User: I want to learn what improves a nanobody against one target, a putative enzyme related to lactoylglutathione lyase from Microbacteriaceae. These are the two chains, each numbered sequentially from its first residue.
Target sequence: MFSSTTAVPSFSVDDLDAAKSFYGETLGLKVELTEMGTLTLHFGGGGEGFVYPKPDHVPATFTVLNFVVDDVEAAVDDLNARGVTTKIYGDDVSGMQTDEKGIVRGDDGAGFIAWFRDPAGNVLAVLSAS
Starting nanobody: QVQLQESGGGLVQSGGSLRLSCAASRNLFDALSMGWYRQAPGNQRELVASILPFDITFYVDSVKGRFTISRDIAENTVYLQMNSLNPEDTAVYYCKGDYDEGTEIVAYWGKGTQVTVSS

In silico complex, binder last:
């Protein structure tokens, strides 16, 4: 039924202006404020996302967006250079085995995944394409 | 609150196998990490194996190739398959889940299950 239908993921934030600055300026996405008072995020590959303001926003306890990249370490270094902390799960999650930048690595030393938060506390990730 | 309940421990001869189970009261996919730890008498509790989102797994060197961590979505259960057991594997084995509770990260521990490997 929906195999040819475009789907648009959505999630909430508590401060739409902070979200606009983060997704647009910090992450570098094309972001548009709609007449309805929501943000449209434009992803690589042509997909879109909706972000809506919710004064009683409660961050999900799971990752809401995964950014698939070729080089997790390079993405993390760029995030850190832009002021985004990627060591959000540190030594208190000892089973996770993150390094000083918050990167989970495989046996070959390549980064698999790292997590970070938006201003509303939503959890995001960069993860390896391979 | 998350409750974790281990089972499957017991006495086994050297070279034998055991399968530990950890049943969780909360969806396993909400966890940042699920893992198995062990504590032998007189030692500190040590990580044995962990499983992360996208089935990324880690093992301590002493168990690589012998132990396998896995999970079952339908049963909401994490497993530790322990093969080629030796007396040095004798310990209480604990299941741990690390959860992001929004304002803090909380670790939940099971009560432990005894594994004894006789020579």
How does the starting design sit on the target?

Model: One caution first: the structures here are computed, and so is every effect on binding; nothing has been measured. In the model, all three CDRs and some framework residues meet the target. CDR2 supplies much of the greasy contact: Leu52 lies against the target's Met96 and Val104, Pro53 against Trp115, Phe54 against Ile113 and Leu127, Ile56 against Val104 and Phe112, and Phe58 against Gln97. Ser50 hydrogen-bonds to the backbone of the target's Gly95. From CDR1, Leu32 meets the target's Tyr89 and Val93, which Ile105 of CDR3 also touches. The binder's Tyr37 and Lys96 both hydrogen-bond to the target's Ser94, while Asp100 bonds to Tyr89 and forms a salt bridge with Arg117.

User: Let's take that design as the reference. In CDR3, Asp98 touches the target's Val93. What is the expected binding outcome of Asp98→Glu?

Model: Probably improved binding, so this variant becomes the reference. Glu98 still lies against the target's Val93, and its side chain now hydrogen-bonds to the backbone of Ser94 and Gly95. The likely reason is reach: Glu keeps the negative charge of Asp but is one carbon longer.

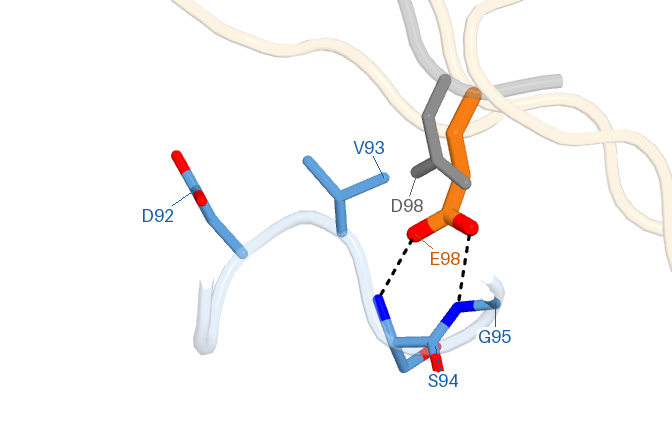
Close-up of Asp98→Glu, with the old side chain in gray, the new one in orange, and the target's Asp92, Val93, Ser94 and Gly95 in blue. Here and below, any dashes link polar atoms that lie close in one sampled model; a bond that most other predictions lack is treated as absent in the text.

User: Now two neighbours in CDR2. Thr57 has no steady contact with the target, and Phe58 lies against the target's Gln97. How does Thr57→Arg + Phe58→Thr change affinity for the target?

Model: It probably raises it, and both substitutions are carried forward. Arg57 and the target's Asp107 now share a hydrogen bond between their backbones, while Thr58 only grazes the stretch from Val104 to Asp107, and Gln97. Elsewhere, Phe54 gains the target's Asn66, and Ile56 trades Phe112 for Gly111 and Ile113. Asp100 loses both its bond to Tyr89 and its salt bridge with Arg117. A small polar side chain may suit this polar, charged loop better than a phenyl ring, but the two changes arrive together and neither can be credited alone.

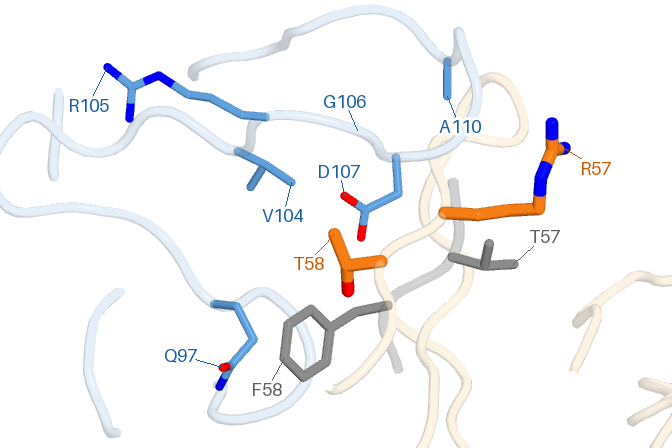
Close-up of Thr57→Arg + Phe58→Thr beside the target's Gln97, Val104, Arg105, Gly106, Asp107 and Ala110.

User: In this reference, Asp100 of CDR3 rests against the target's Thr61. Would you expect Asp100→Tyr to help this binder engage the target?

Model: No, the prediction is that it hinders engagement, so the reference keeps Asp100. Tyr100 touches the same target residue, Thr61, and nothing more. The added bulk seems to buy no new contact here, though that alone does not explain a loss.

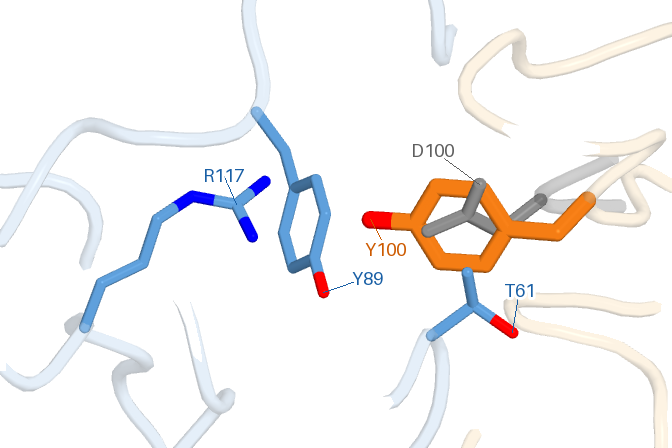
Close-up of Asp100→Tyr, with the target's Thr61, Tyr89 and Arg117.

User: Next, three CDR3 substitutions at once. Glu98 touches the target's Val93 and hydrogen-bonds to the backbone of Ser94 and Gly95; Tyr99 and Glu104 have no steady target contact. What's the effect of Glu98→Asp + Tyr99→Phe + Glu104→Asp on binding to the target?

Model: Positive, by prediction, and all three move into the reference. Asp98 keeps Val93 and the backbone of Ser94, gives up Gly95, and gains a hydrogen bond to the side chain of Ser94. Phe99 and Asp104 still have no steady contact. Around them, the binder's Ser33 now hydrogen-bonds to the backbone of Ser94 and Tyr37 settles against that same residue, while Ser50 loses its bond to the backbone of Gly95. The shorter acid may let the binder close more snugly around Ser94, but the three changes cannot be separated.

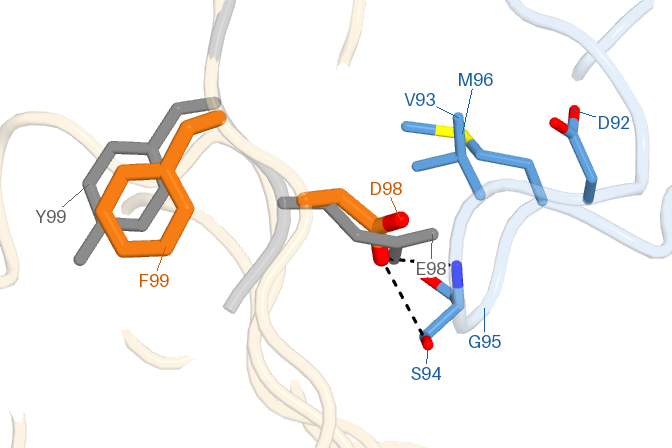
Close-up of Glu98→Asp + Tyr99→Phe, with the target's Asp92, Val93, Ser94, Gly95 and Met96.

User: Phe29 in CDR1 has no steady contact with the target. What is the expected binding outcome of Phe29→Ser?

Model: Probably improved binding, and Ser29 joins the reference. Yet Ser29 has no steady contact either, and the one listed change nearby is a loss: the binder's Ile105 no longer touches the target's Tyr89. The contacts do not explain this gain. Ser is smaller and more polar than Phe, but how that would help is not visible in the interface.

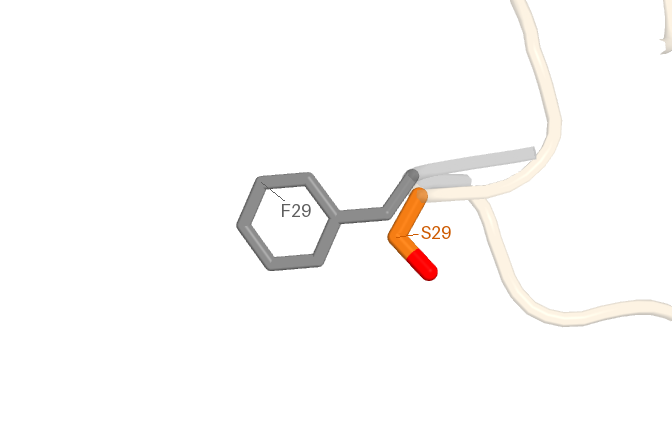
Close-up of Phe29→Ser, where no target residue is close enough to be drawn.

User: Gly102, in CDR3, just grazes the target's Thr61. How does Gly102→Pro change affinity for the target?

Model: It probably leaves it unchanged, so Gly102 stays in the reference. Pro102 grazes Thr61 much as Gly did. Leu32 and Leu52 of the binder now reach the target's Trp115, but Leu32 lets go of Val93. Proline is stiffer than glycine, and any benefit from that may be offset by the lost contact.

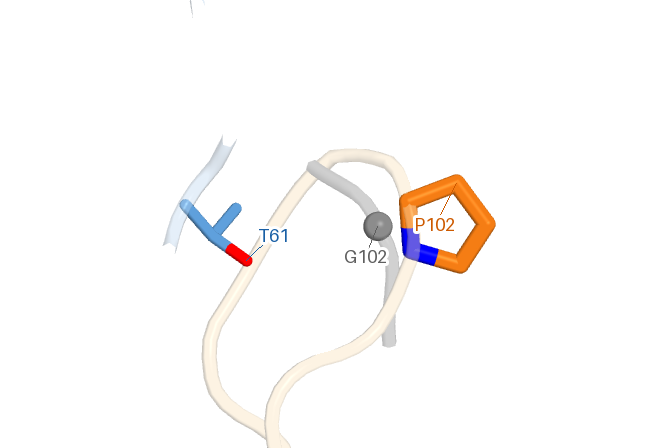
Close-up of Gly102→Pro beside the target's Thr61.

User: Back to position 100, since the reference has changed. Asp100 now both touches the target's Thr61 and hydrogen-bonds to it. Would you expect Asp100→Tyr to help this binder engage the target?

Model: No, engagement seems unaffected in the prediction, and Asp100 is retained. Tyr100 reaches the target's Phe62 as well as Thr61, but the hydrogen bond to Thr61 is gone. An aromatic contact gained for a polar one lost is a plausible even trade. In the earlier background, where the same substitution is predicted to hurt, Tyr100 does not reach Phe62.

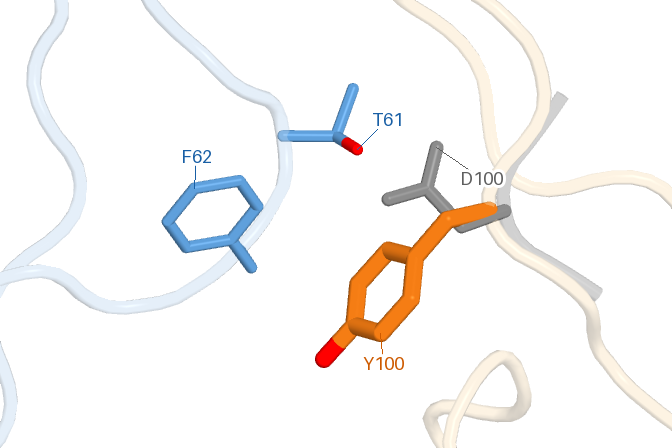
Close-up of Asp100→Tyr, with the target's Thr61 and Phe62.

User: Now a wider set. Ser50 in CDR2 rests against the target's Ser94, Lys96 in CDR3 hydrogen-bonds to the backbone of the target's Asp92, and Thr103 grazes Thr61. What's the effect of Ser50→Leu + Lys96→Asn + Thr103→Ser on binding to the target?

Model: Negative, and the predicted drop is large; the reference stands. Leu50 moves onto the target's Met96, Asn96 only brushes Ser94 and loses the bond to Asp92, and Ser103 has no steady contact. The binder's Ser33 also loses its hold on Ser94, and Leu32 its contact with Val93. A bulky, greasy Leu probably sits poorly where a small Ser faced Ser94, and Asn is shorter than Lys and uncharged, but the variant does not say which change costs most.

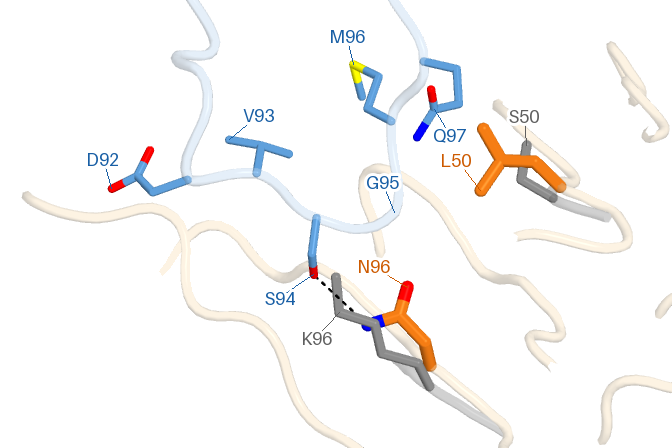
Close-up of Ser50→Leu + Lys96→Asn, with the target's Asp92, Val93, Ser94, Gly95, Met96 and Gln97.

User: Leu32 of CDR1 touches the target's Tyr89, Val93 and Met96. Asp98 touches Val93 and hydrogen-bonds to both the backbone and the side chain of Ser94. What is the expected binding outcome of Leu32→Met + Asp98→Glu?

Model: Probably diminished binding, so neither substitution is kept. Met32 holds the same three target residues as Leu32. Glu98 keeps Val93 and bonds to the backbone of Ser94 and Gly95, but loses the side chain of Ser94. Ser33 and Tyr37 also loosen from Ser94, though Ser50 regains a bond to the backbone of Gly95. The longer acid may disturb the arrangement around Ser94 that the current reference relies on; Met's part in the loss cannot be isolated.

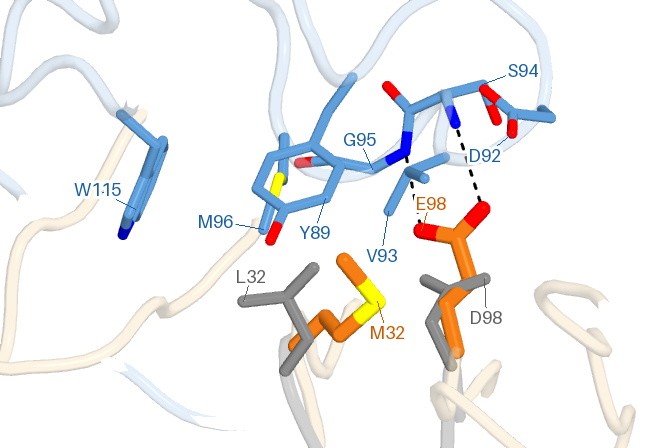
Close-up of Leu32→Met + Asp98→Glu, with the target's Tyr89, Asp92, Val93, Ser94, Gly95, Met96 and Trp115.

User: Three positions again, one in each CDR. Ser33 touches the target's Ser94 and hydrogen-bonds to its backbone, Leu52 lies against Met96 and Val104, and Asp100 touches and hydrogen-bonds to Thr61. How does Ser33→Gly + Leu52→Glu + Asp100→Leu change affinity for the target?

Model: It probably lowers it, by a wide margin, and the reference is unchanged. The model does not place this variant reliably on the target, so its new contacts cannot be read. A plausible inference is that a charged Glu is a poor match for the greasy side chains of Met96 and Val104, and Gly has no side chain to replace Ser33's bond. The shares of the three changes remain unknown.

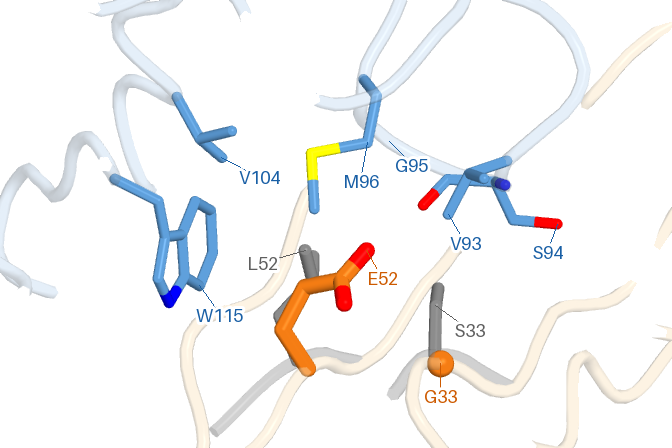
Close-up of Ser33→Gly + Leu52→Glu, laid onto the earlier design's pose, with the target's Val93, Ser94, Gly95, Met96, Val104 and Trp115.

User: Tyr59, at the far end of CDR2, lies against the target's Asp107, and its backbone hydrogen-bonds to that residue. Would you expect Tyr59→Lys to help this binder engage the target?

Model: No, it should hinder engagement, according to the prediction, so Tyr59 stays. Lys59 keeps the backbone hydrogen bond to Asp107 but not the side-chain contact. Opposite charges might suggest a salt bridge, yet none appears in the model. Losing the broad aromatic side chain is the likely cost.

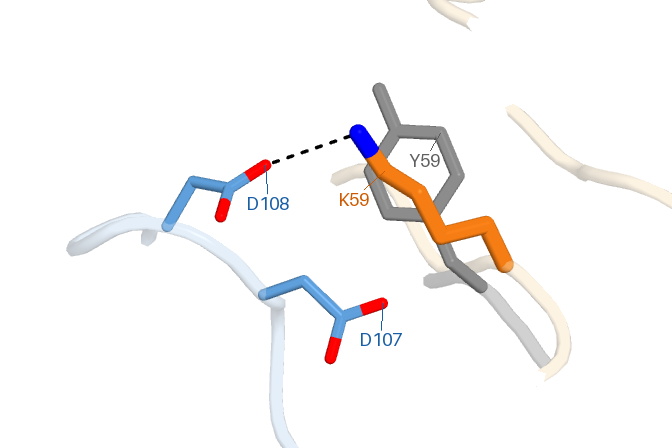
Close-up of Tyr59→Lys, with the target's Asp107 and Asp108.

User: Asp98 is still touching the target's Val93 and bonding to Ser94 through both backbone and side chain. What's the effect of Asp98→Thr on binding to the target?

Model: Negative, with a large predicted loss; Asp98 remains. Thr98 does form hydrogen bonds, to the backbone of Val93 and Ser94, and it touches Ser94. But the binder's Tyr37 loses its hydrogen bond to Ser94, and Leu32 loses Val93. Since Thr is polar and still bonds here, the missing negative charge is a reasonable suspect.

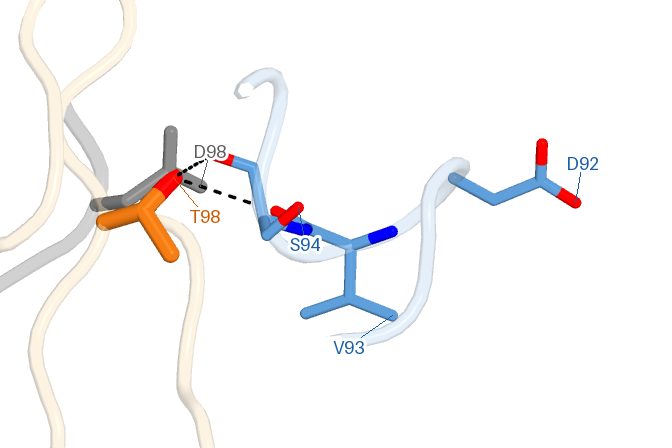
Close-up of Asp98→Thr, with the target's Asp92, Val93 and Ser94.

User: Same position, same starting contacts, but a large aromatic. What is the expected binding outcome of Asp98→Tyr?

Model: Probably much diminished binding, and the reference again keeps Asp98. Tyr98 touches Val93 and hydrogen-bonds to its backbone, but has no bond to Ser94. Tyr37 shifts its hydrogen bond from Ser94 to the backbone of Gly95, and Leu32 leaves Val93. Tyr brings bulk and lacks the acid's charge, either of which could account for the loss.

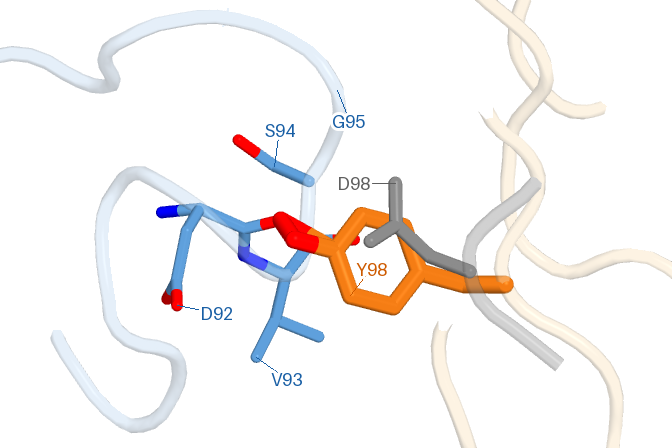
Close-up of Asp98→Tyr, with the target's Asp92, Val93, Ser94 and Gly95.

User: Now two substitutions already seen singly, made together. Asp100 touches and hydrogen-bonds to the target's Thr61, and Gly102 grazes it. How does Asp100→Tyr + Gly102→Pro change affinity for the target?

Model: It probably raises it, and the pair enters the reference. Tyr100 lies against Thr61 and Phe62, and Pro102 brushes Pro59 and Thr61. The backbone of the binder's Glu101, between them, now hydrogen-bonds to Thr61, and Leu32 and Leu52 both reach Trp115. Each substitution alone is predicted to be about neutral in this background, so the gain seems to belong to the combination; perhaps the stiffer proline helps hold the loop where the tyrosine is useful.

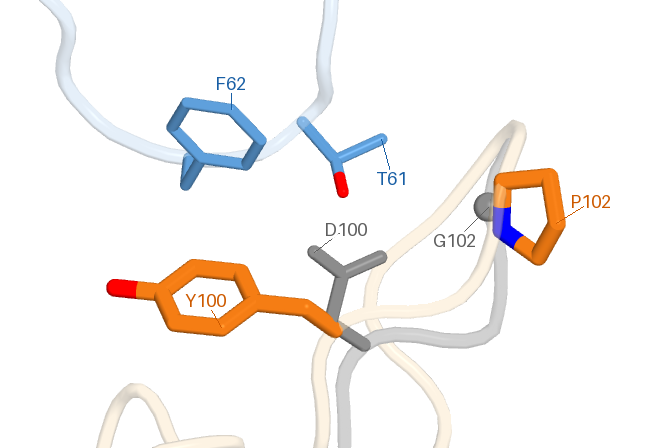
Close-up of Asp100→Tyr + Gly102→Pro, with the target's Thr61 and Phe62.

User: Ser50 rests against the target's Ser94. Would you expect Ser50→Asn to help this binder engage the target?

Model: No, it should hinder engagement, and strongly, in the prediction; Ser50 stays. Asn50 actually gains a hydrogen bond to the backbone of Ser94. Around it, though, Leu32 loses Val93, Ser33 loses its contact with Ser94, and Pro53 loses Trp115. The larger side chain probably crowds a tight spot, and one new bond does not make up for it.

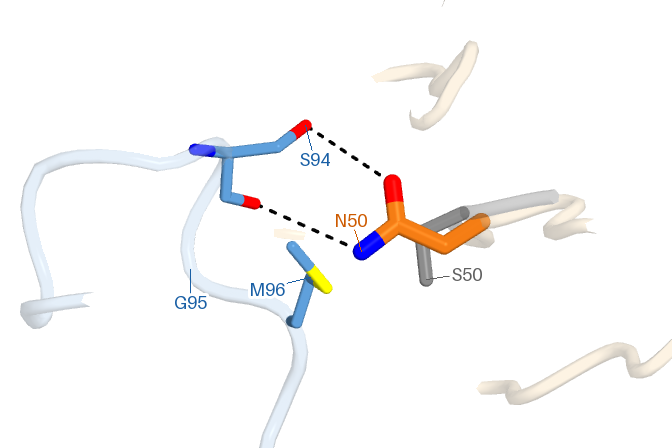
Close-up of Ser50→Asn, with the target's Ser94, Gly95 and Met96.

User: Another triple. Thr58 grazes the target's Gly95, Val104, Arg105 and Asp107; Asp98 touches Val93 and bonds to the backbone and side chain of Ser94; Asp104 grazes Thr61. What's the effect of Thr58→Ser + Asp98→Asn + Asp104→Glu on binding to the target?

Model: Negative, and again the predicted loss is large, so none of the three is adopted. Asn98 touches Val93 and bonds to its backbone, but no longer to Ser94. Ser58 moves against Met96, and Glu104 still only grazes Thr61. Tyr37 loses its hydrogen bond to Ser94 as well. Asn is close to Asp in size but uncharged, so the lost charge is a likely contributor, though the other two changes cannot be excluded.

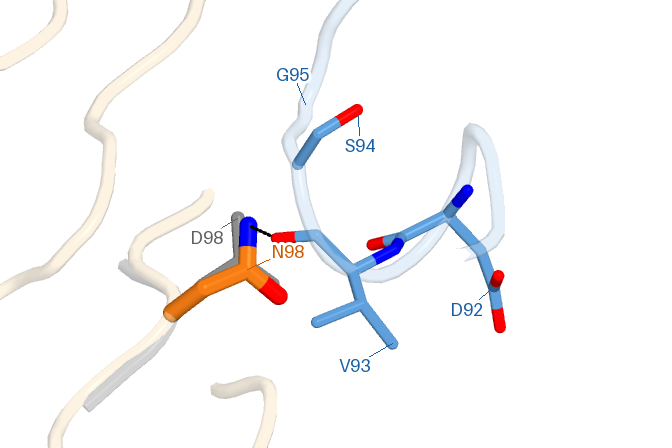
Close-up of Asp98→Asn, with the target's Asp92, Val93, Ser94 and Gly95.

User: Ser33 touches the target's Ser94 and hydrogen-bonds to its backbone. What is the expected binding outcome of Ser33→His?

Model: Probably diminished binding, so Ser33 is retained. His33 lies against the target's Met96 and loses Ser94. Tyr37 lets go of Ser94 too, and Leu32 of Val93. The larger ring probably does not fit where the small serine sits.

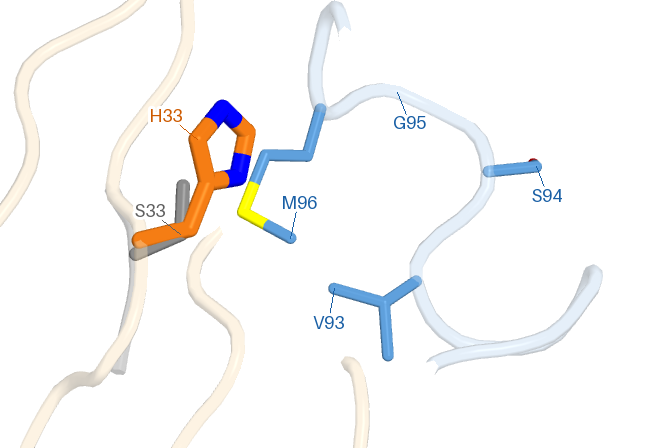
Close-up of Ser33→His, with the target's Val93, Ser94, Gly95 and Met96.

User: One more triple. Leu32 touches the target's Tyr89, Val93, Met96 and Trp115; Ser33 touches Ser94 and bonds to its backbone; Tyr100 lies against Thr61 and Phe62. How does Leu32→Ile + Ser33→Thr + Tyr100→Leu change affinity for the target?

Model: It probably lowers it, and substantially; the reference holds. Ile32 keeps only Tyr89 and Met96, Thr33 swaps Ser94 for Met96, and Leu100 keeps Thr61 but not Phe62. Lys96 also loses its bond to the backbone of Asp92. Each new side chain gives up something the old one held, which fits the loss without showing which matters most.

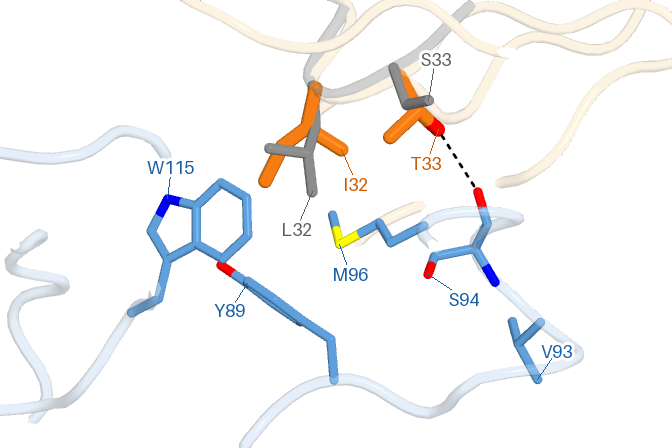
Close-up of Leu32→Ile + Ser33→Thr, with the target's Tyr89, Val93, Ser94, Met96 and Trp115.

User: Which design stands as the best, then, and how far is it from the start?

Model: It is the reference that gained Tyr100 and Pro102, and it is predicted to bind far better than the starting design. It differs by Phe29→Ser, Thr57→Arg, Phe58→Thr, Tyr99→Phe, Asp100→Tyr, Gly102→Pro and Glu104→Asp; position 98 went to Glu and came back to Asp.
Best design: QVQLQESGGGLVQSGGSLRLSCAASRNLSDALSMGWYRQAPGNQRELVASILPFDIRTYVDSVKGRFTISRDIAENTVYLQMNSLNPEDTAVYYCKGDFYEPTDIVAYWGKGTQVTVSS

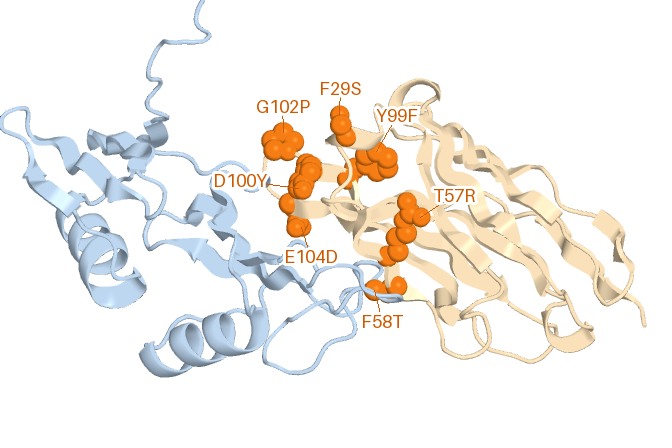
The whole complex, with the target in pale blue, the nanobody in pale orange, and the side chains that differ from the start as orange spheres.

User: So what does this target want from a binder?

Model: The predictions favor a small, well-ordered cluster around the target's Ser94, flanked by greasy contacts. At position 98 they favor an acid: Thr and Tyr each cost a lot alone, as does Asn in company. Whether Asp or Glu is better seems to depend on the surroundings. Positions 33 and 50 favor small Ser. His33 and Asn50 are each predicted to hurt alone, and the other replacements there fare badly in combinations. Lys96, bonded to the backbone of Asp92, looks worth keeping, though it is tested only alongside other changes.

For the greasy part, the model has Leu32, Leu52, Pro53, Phe54 and Ile56 covering the target's Tyr89, Val93, Met96, Val104, Ile113 and Trp115. Keep these side chains nonpolar, and avoid a charge at 52; that advice rests on chemistry and on combined variants, not on a clean test. Near Asp107, an aromatic Tyr59 is favored over Lys, and Arg57 with Thr58 works as a pair. Near Thr61 and Phe62, Tyr100 is favored when Pro102 accompanies it, not by itself.

Two habits follow. Do not judge a substitution by its own new bond, because Thr98 and Asn50 both form one while neighbouring contacts fall away. And retest a substitution when the background changes, as position 100 shows. Phe29→Ser is a reminder that some predicted gains have no explanation in the contacts at all.